Designing a nanobody against a DUF6504 domain-containing protein from Clostridia

Target sequence: MEPTKLRVEWNKKRTPRFCWQGKWYTVQAMLDRWKDTGEWWKGDTPKLFLRLLAGQGVWEVYRDLQSGEWFLYRRYD

Starting nanobody, numbered sequentially along the chain: QVQLQESGGGLVQAGGSLRLSCAVSGIPSSRLRNYWYRQAPGKQRELVAIITSGGSAFYADSAKGRFTISRDNTKNTVYLQMDNLKPEDTAVYYCNAARRRDSYWGQGTQVTVSS

Folding the sequences together gives this model.
């Protein structure tokens, strides 16, 4: 599946949130955080993963550390 | 190898109570974040409750005030106490445990609430 790019707003001055499919989700908690470099020799870039509680569900997102862009990785709902 | 096994489901009348258990093997449950989900036939799976490794709990709106998640580290078991059950609580309940990239699911336990 193609990675879904996210718009994010989690800088300092407001409650963290992200936009997916035109809808904003407020982050209630960060449940986990980890880095993964993947198979860099095959073109994977290093990524920072977050597991978030937002809305009524659990979301896994990552930042591509080379591009600085954020993507949806997985939803549990 | 990590395994999760749910138990405690069954048939109960509306207004009744059930306690679900999720037995964790292969890793101390205190190293994981534990979740209860449920899925009614034909519906999307939905989050019910979370307990963090530090013991904090979060609840979906449908569960607040009626359900309580807890963990007994000596038994390596996570519980969901469900009180004041309603027919709309009827679903298969799944235990999920996750830490970083690792995520594990049980096979589920059926809860049926009759009116």
């Amino acid at each position: 599946m193609e990675p879904t790019k996210l718009r994010v707003e989690w800088n300092k001055k407001r409650t963290p949130r992200f936009c997916w499919q035109g809808k904003w989700y407020t982050v209630q908690a960060m449940l986990d955080r980890w880095k993964d470099t993947g198979e860099w020799w095959k073109g994977d870039t290093p990524k920072l993963f977050l597991r978030l509680l937002a809305g009524q569900g659990v979301w896994e997102v990552y930042r591509d550390l080379q591009s600085g862009e954020w993507f949806l990785y997985r939803r549990y709902d | 190898q990590v395994q999760l096994q749910e138990s405690g489901g069954g048939l109960v009348q509306a207004g009744g109570s059930l306690r679900l258990s999720c037995a964790v093997s292969g890793i101390p449950s205190s190293r994981l974040r534990n979740y209860w989900y449920r899925q009614a036939p034909g519906k999307q799976r939905e989050l019910v409750a979370i307990i963090t490794s530090g013991g904090s709990a979060f609840y979906a709106d449908s569960a607040k005030g009626r359900f309580t998640i807890s963990r007994d580290n000596t038994k390596n078991t996570v519980y969901l106490q469900m009180d004041n059950l309603k027919p709309e609580d009827t679903a298969v309940y799944y235990c999920n445990a996750a830490r970083r990239r690792d995520s594990y699911w049980g096979q589920g336990t059926q809860v049926t609430v009759s009116s």

All structures and outcomes here were computed predictions, not laboratory measurements.

1. The first step made A98T/R100G in CDR3. A98 had only grazed target R51, while R100 lay against target W34 and hydrogen-bonded through its backbone to target D32 and R51. Predicted affinity increased, and this became the working design. T98 packed against target R51 and hydrogen-bonded to D32, and G100 kept the backbone bonds while giving up W34. Threonine probably suited this charged patch by adding a hydroxyl and some bulk, though neither substitution was tested alone.

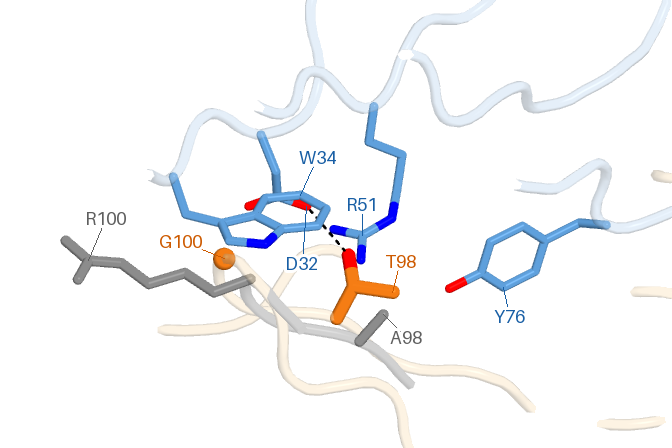
A98T/R100G near target D32, W34, R51 and Y76, with old side chains gray, new ones orange and target residues blue. The close-ups each come from a single predicted structure, whose polar contacts are dashed; a bond that most other predictions lack is treated as absent in the text.

2. S53T/A57L/R101P changed two CDR2 residues with no lasting target contact, along with R101, which touched target W34, bonded to the K35 backbone and formed a salt bridge with D36. Predicted binding was stronger, and all three were carried forward. P101 kept only W34, and T53 and L57 stayed unengaged. Binder T98 gained target Y76 but lost its bond to D32, and binder Y35 left target L31. The contacts do not readily explain the gain; proline may have stiffened CDR3 in a useful shape.

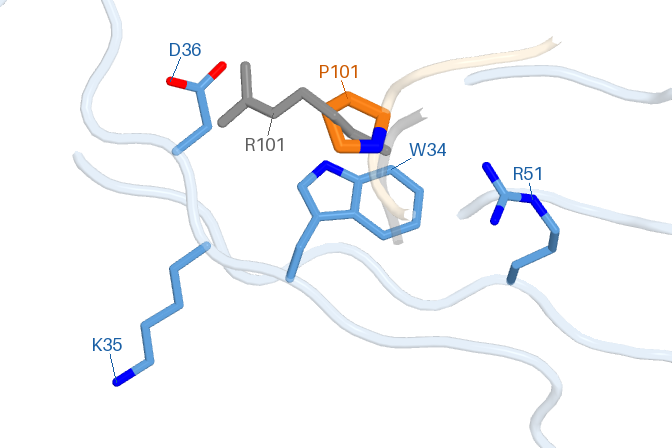
R101P beside target W34, K35, D36 and R51.

3. Next came R33Q/R99L/G100S. Binder R33, in CDR1, had packed against target L31 and D32, bonding to the backbone of the first and forming a salt bridge with the second. R99 grazed target D32, and G100 made its backbone bonds. Predicted affinity was far lower, and the working design was kept. The variant could not be placed reliably on the target. A disturbed CDR3 turn is one possible cause.

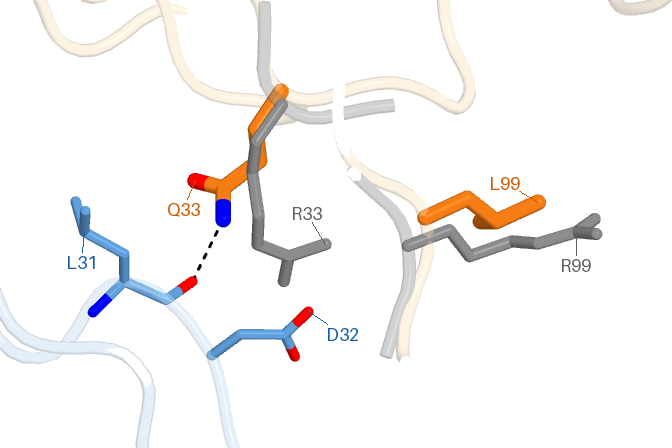
R33Q and R99L with target L31 and D32.

4. R33I/F58Y/S103N altered R33 at target L31 and D32, CDR2 residue F58 on target L53, and CDR3 residue S103, which packed against and hydrogen-bonded to target Y76. Predicted binding was about the same, so none was adopted. I33 kept the packing without the polar bonds, Y58 added target A29 and L31, and N103 behaved like serine, while binder T98 lost target Y76. The salt bridge seemed dispensable, unless the wider tyrosine contact offset its loss.

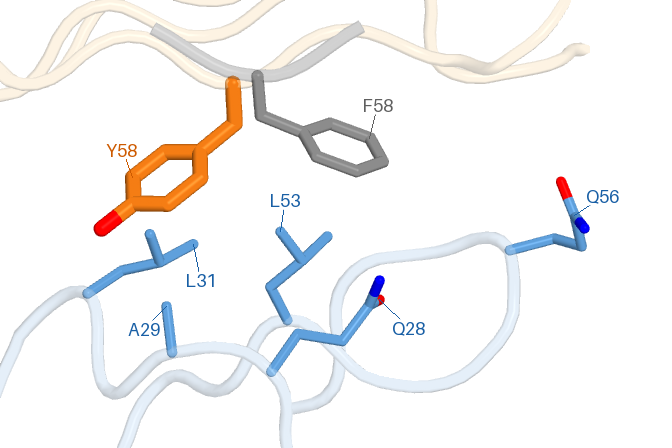
F58Y among target A29, L31 and L53.

5. In Y35S/F58V/R99T, CDR1 residue Y35 had rested on target V58, F58 on target L53, and R99 lightly on target D32. The combination was computed to be highly unfavorable and was dropped. No dependable binding geometry emerged. Shrinking two aromatic residues together may have removed too much nonpolar surface, or R99 may have supported the loop in a way its contacts did not show.

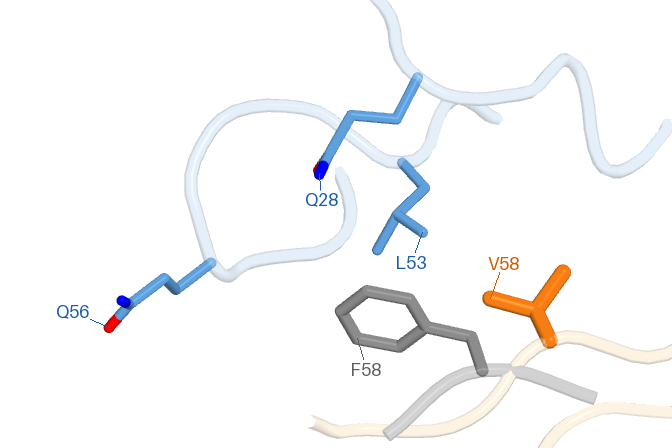
F58V near target Q28, L53 and Q56.

6. I50T/S103L replaced the CDR2 isoleucine lying against target L31 and L53, and the serine bonded to target Y76. The variant was predicted to bind far worse and was set aside. Its position on the target was uncertain. Threonine offers less nonpolar surface to a pair of leucines, and a leucine side chain cannot hydrogen-bond, so either substitution could have contributed.

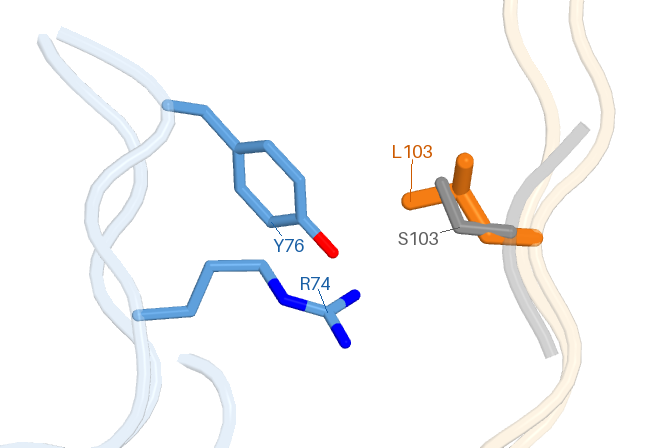
S103L beside target R74 and Y76.

7. Y35F/G100Y removed the hydroxyl from the ring on target V58 and put a large side chain where the binder backbone met target D32 and R51. Predicted affinity decreased sharply, leaving the working design unchanged. There was no trustworthy complex to inspect. G100Y was chemically the more drastic substitution and may have disrupted the backbone bonds, but Y35F could not be cleared.

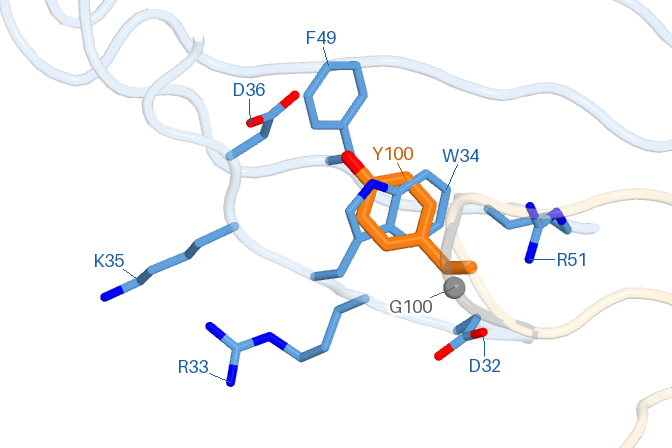
G100Y laid onto the earlier design's pose, near target D32, W34 and R51.

8. R33G/T52I/G100Q stripped the side chain from the residue on target L31 and D32, changed a CDR2 threonine that skimmed target L31, and replaced the backbone-bonded glycine. Predicted binding was much weaker, and the set was discarded. The nanobody found no well-defined placement. Replacing G100 was a feature shared with steps 3 and 7, which suggested a cause without isolating it.

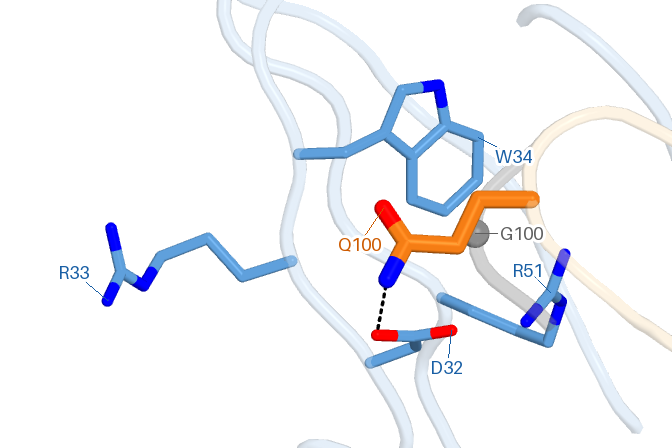
G100Q with target D32, R33, W34 and R51.

9. This step tried R33I/G54D/T98S. R33 had engaged target L31 and D32, G54 in CDR2 had no stable partner, and T98 hydrogen-bonded to target R51 while packing against it and Y76. Predicted affinity was essentially unchanged, as was the working design. I33 kept the packing, D54 stayed free, and S98 retained only the hydrogen bond. Binder L47 gained target V58, while binder S103 lost its bond to target Y76. Small gains and losses may have cancelled.

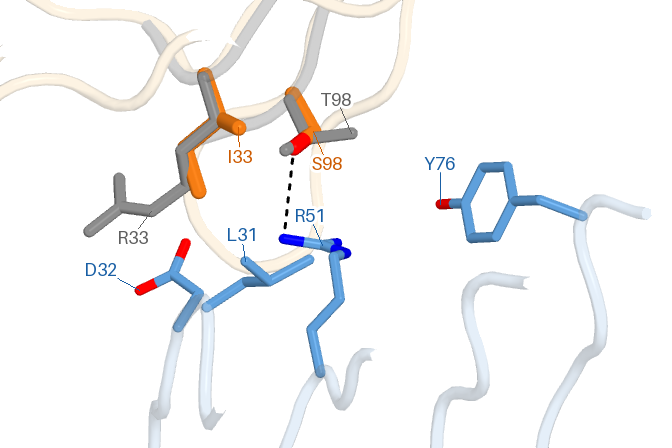
R33I and T98S near target L31, D32, R51 and Y76.

10. R33F/G100Y put aromatic rings at two positions that had bonded to target D32, one by a salt bridge and one through the backbone. The pair was computed to be strongly unfavorable and was not kept. The nanobody sat differently, with F33 on target L31 and Y100 against target M30, D32 and R33. The backbone bonds from position 100 were gone, and the new packing apparently did not make up for them.

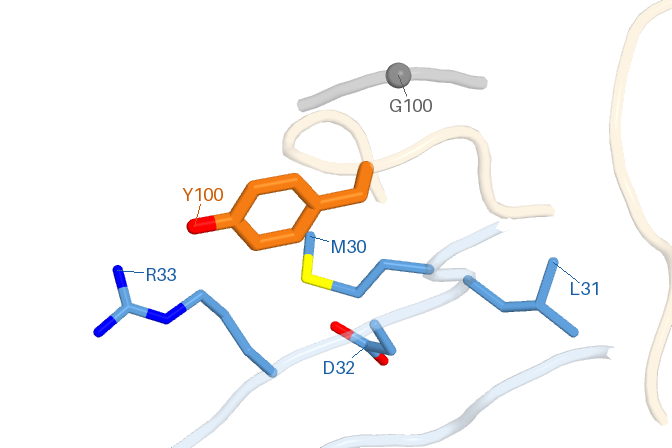
G100Y near target M30, L31, D32 and R33, with the old binder laid onto the new pose.

11. F58N/T98N introduced asparagine at the contact with target L53 and at the contact with target R51 and Y76. The variant was predicted to bind about equally well and was not adopted. N58 still touched target L53, and N98 kept its bond and packing with target R51 but not Y76. Binder R33 stopped packing against target L31. An aromatic ring at 58 therefore seemed not to be essential.

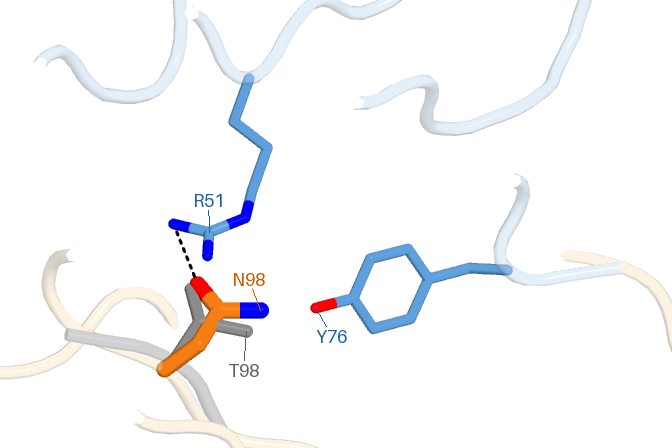
T98N beside target R51 and Y76.

12. I50L/N96Y/P101F changed I50 on target L31 and L53, CDR3 residue N96 at the edge of target Y76, and P101 on target W34. Predicted affinity was much lower, so the working design stood. No reliable arrangement of the two proteins was obtained. Two new rings may have crowded CDR3, although losing proline's rigidity or isoleucine's shape could also have mattered.

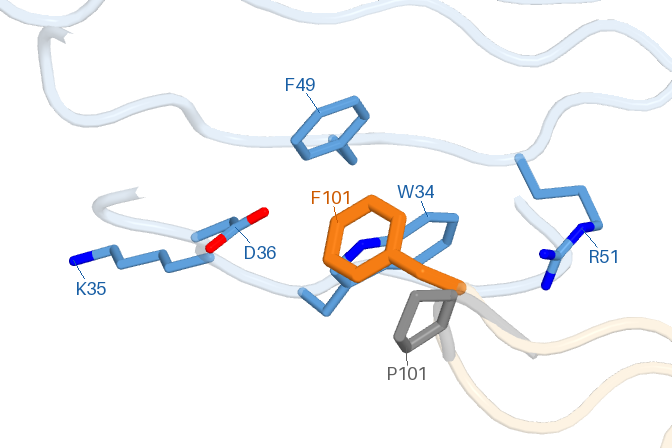
P101F laid onto the earlier design's pose, near target W34, D36 and F49.

13. R33N/S103D replaced the arginine at target L31 and D32 and the serine at target Y76. Predicted binding held level, and neither was carried forward. N33 hydrogen-bonded to target D32 and the L31 backbone, while D103 kept target Y76 and added a salt bridge with R74. Binder Y35 gained target L31, and binder T98 switched its hydrogen bond from target R51 to D32 and lost Y76. One salt bridge was traded for another, perhaps explaining the balance.

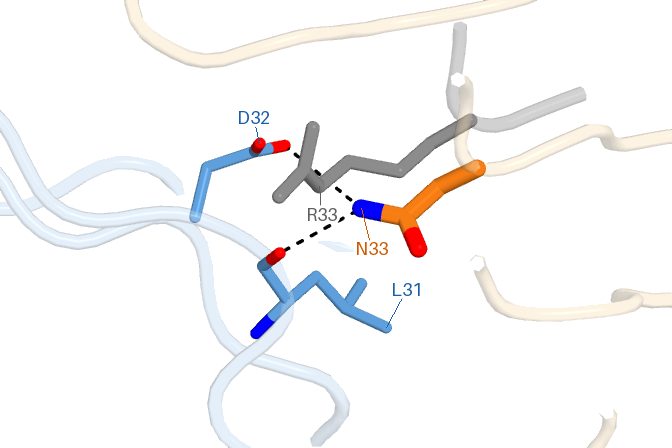
R33N with target L31 and D32.

14. R33I/G54S/T98S returned to R33 at target L31 and D32, the unengaged G54, and T98 at target R51 and Y76. There was no appreciable change in predicted affinity, and the working design remained. I33 kept its packing, S54 found no partner, and S98 kept just its bond to target R51. Binder L47 and F58 gained target V58 and L31, respectively. The likeness to step 9 suggested that charge at 54 mattered little.

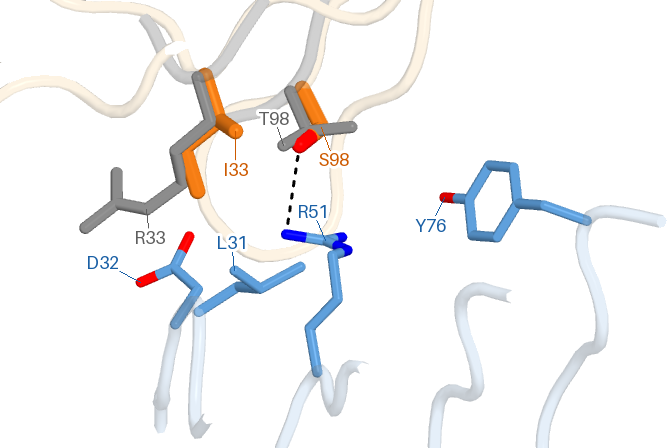
R33I and T98S among target L31, D32, R51 and Y76.

15. T98Q/G100L enlarged two CDR3 residues: T98 had contacted target R51 and Y76, and G100 had bonded to target D32 and R51. Predicted affinity decreased, and the pair was rejected. The binding orientation changed, with Q98 hydrogen-bonded to target D32 and L100 only brushing L31 and D32 on the target. Neither held target R51 any longer, a plausible reason for the decline.

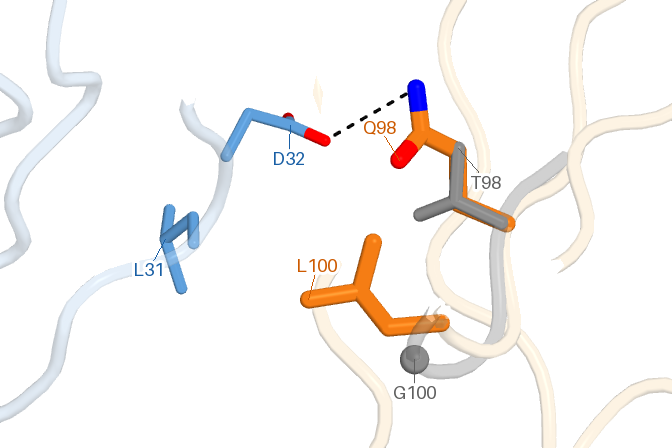
T98Q/G100L near target L31 and D32, with the old binder laid onto the new pose.

16. R33T/Y35S/F58Y changed R33 at target L31 and D32, Y35 on target V58, and F58 on target L53. The set was computed to be favorable and entered the working design. Y58 spanned target A29 and L53, but T33 scarcely reached target L31, S35 had no lasting contact, and binder I50 left target L53. These mostly diminished contacts do not explain the gain. F58Y had appeared in the neutral step 4 and Y35S in the strongly unfavorable step 5, so the accompanying substitutions evidently mattered.

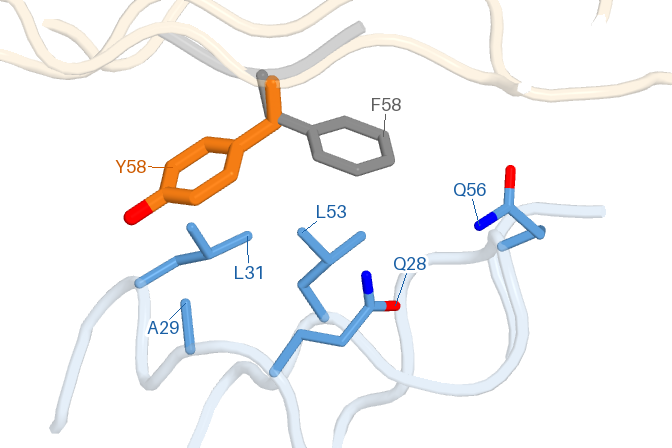
F58Y beside target A29, L31 and L53.

17. Y59R/D102Y/S103D altered Y59 in CDR2 and D102 in CDR3, which lightly touched target Q56 and R51 respectively, and S103 on target Y76. Predicted binding was weaker, and the set was dropped. R59 had no stable partner, Y102 grazed target R51, and D103 formed a salt bridge with target R74 and packed against Y76 without the hydrogen bond. Since S103D was tolerated in step 13, the cost may have lain elsewhere, perhaps in removing a negative charge near target R51.

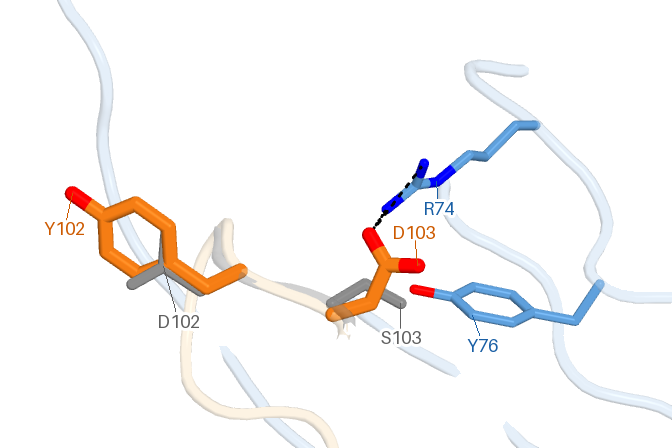
D102Y and S103D with target R74 and Y76.

18. Y58R/R99G/P101S replaced the tyrosine on target A29 and L53, the arginine skimming target D32 and R51, and the proline on target W34. The variant was predicted to bind much worse and was not retained. It had no convincing placement on the target. Glycine and serine on either side of G100 may have made CDR3 too flexible, and arginine may have suited the nonpolar patch poorly.

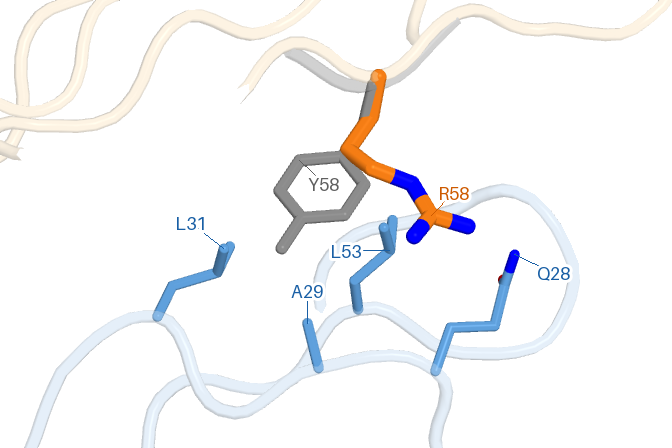
Y58R laid onto the earlier design's pose, near target A29, L31 and L53.

The best design overall came from step 16 and carried R33T/Y35S/S53T/A57L/F58Y/A98T/R100G/R101P. Its predicted affinity was far higher than that of the starting nanobody, and its interface was modelled with confidence.

Final sequence: QVQLQESGGGLVQAGGSLRLSCAVSGIPSSRLTNSWYRQAPGKQRELVAIITTGGSLYYADSAKGRFTISRDNTKNTVYLQMDNLKPEDTAVYYCNATRGPDSYWGQGTQVTVSS

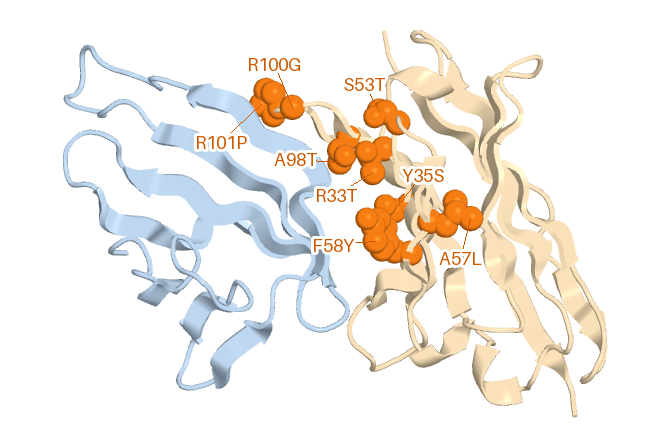
The whole final complex, with the target pale blue, the binder pale orange and side chains that differ from the start as orange spheres.

Against this target, the predictions favor a CDR3 whose backbone at position 100 hydrogen-bonds to target D32 and R51. Glycine is the preferred residue there, although the starting arginine also made those bonds. Beside it they favor proline at 101 against target W34, and a compact polar residue at 98 against target R51: threonine, with serine and asparagine tolerated.

Target Y76 is the other center of the interface, surrounded by binder N96, T98 and S103 and the framework rings Y37 and W105. A small hydrogen-bonding side chain suits position 103. Framework R45 bonds to the backbone of target Y76, and the backbone of framework D61 to target Q56, though no framework position was varied. Tyrosine at 58 covers the nonpolar target residues A29 and L53. Binder position 33 accepts threonine, isoleucine or asparagine without a salt bridge, and 35 need not be aromatic.

The predictions argue against replacing binder G100, P101, I50 or R99, even though R99 hardly contacts the target. Every step that replaced one of them lowered predicted affinity, but always alongside other substitutions, so these cautions rest on recurring patterns rather than isolated effects.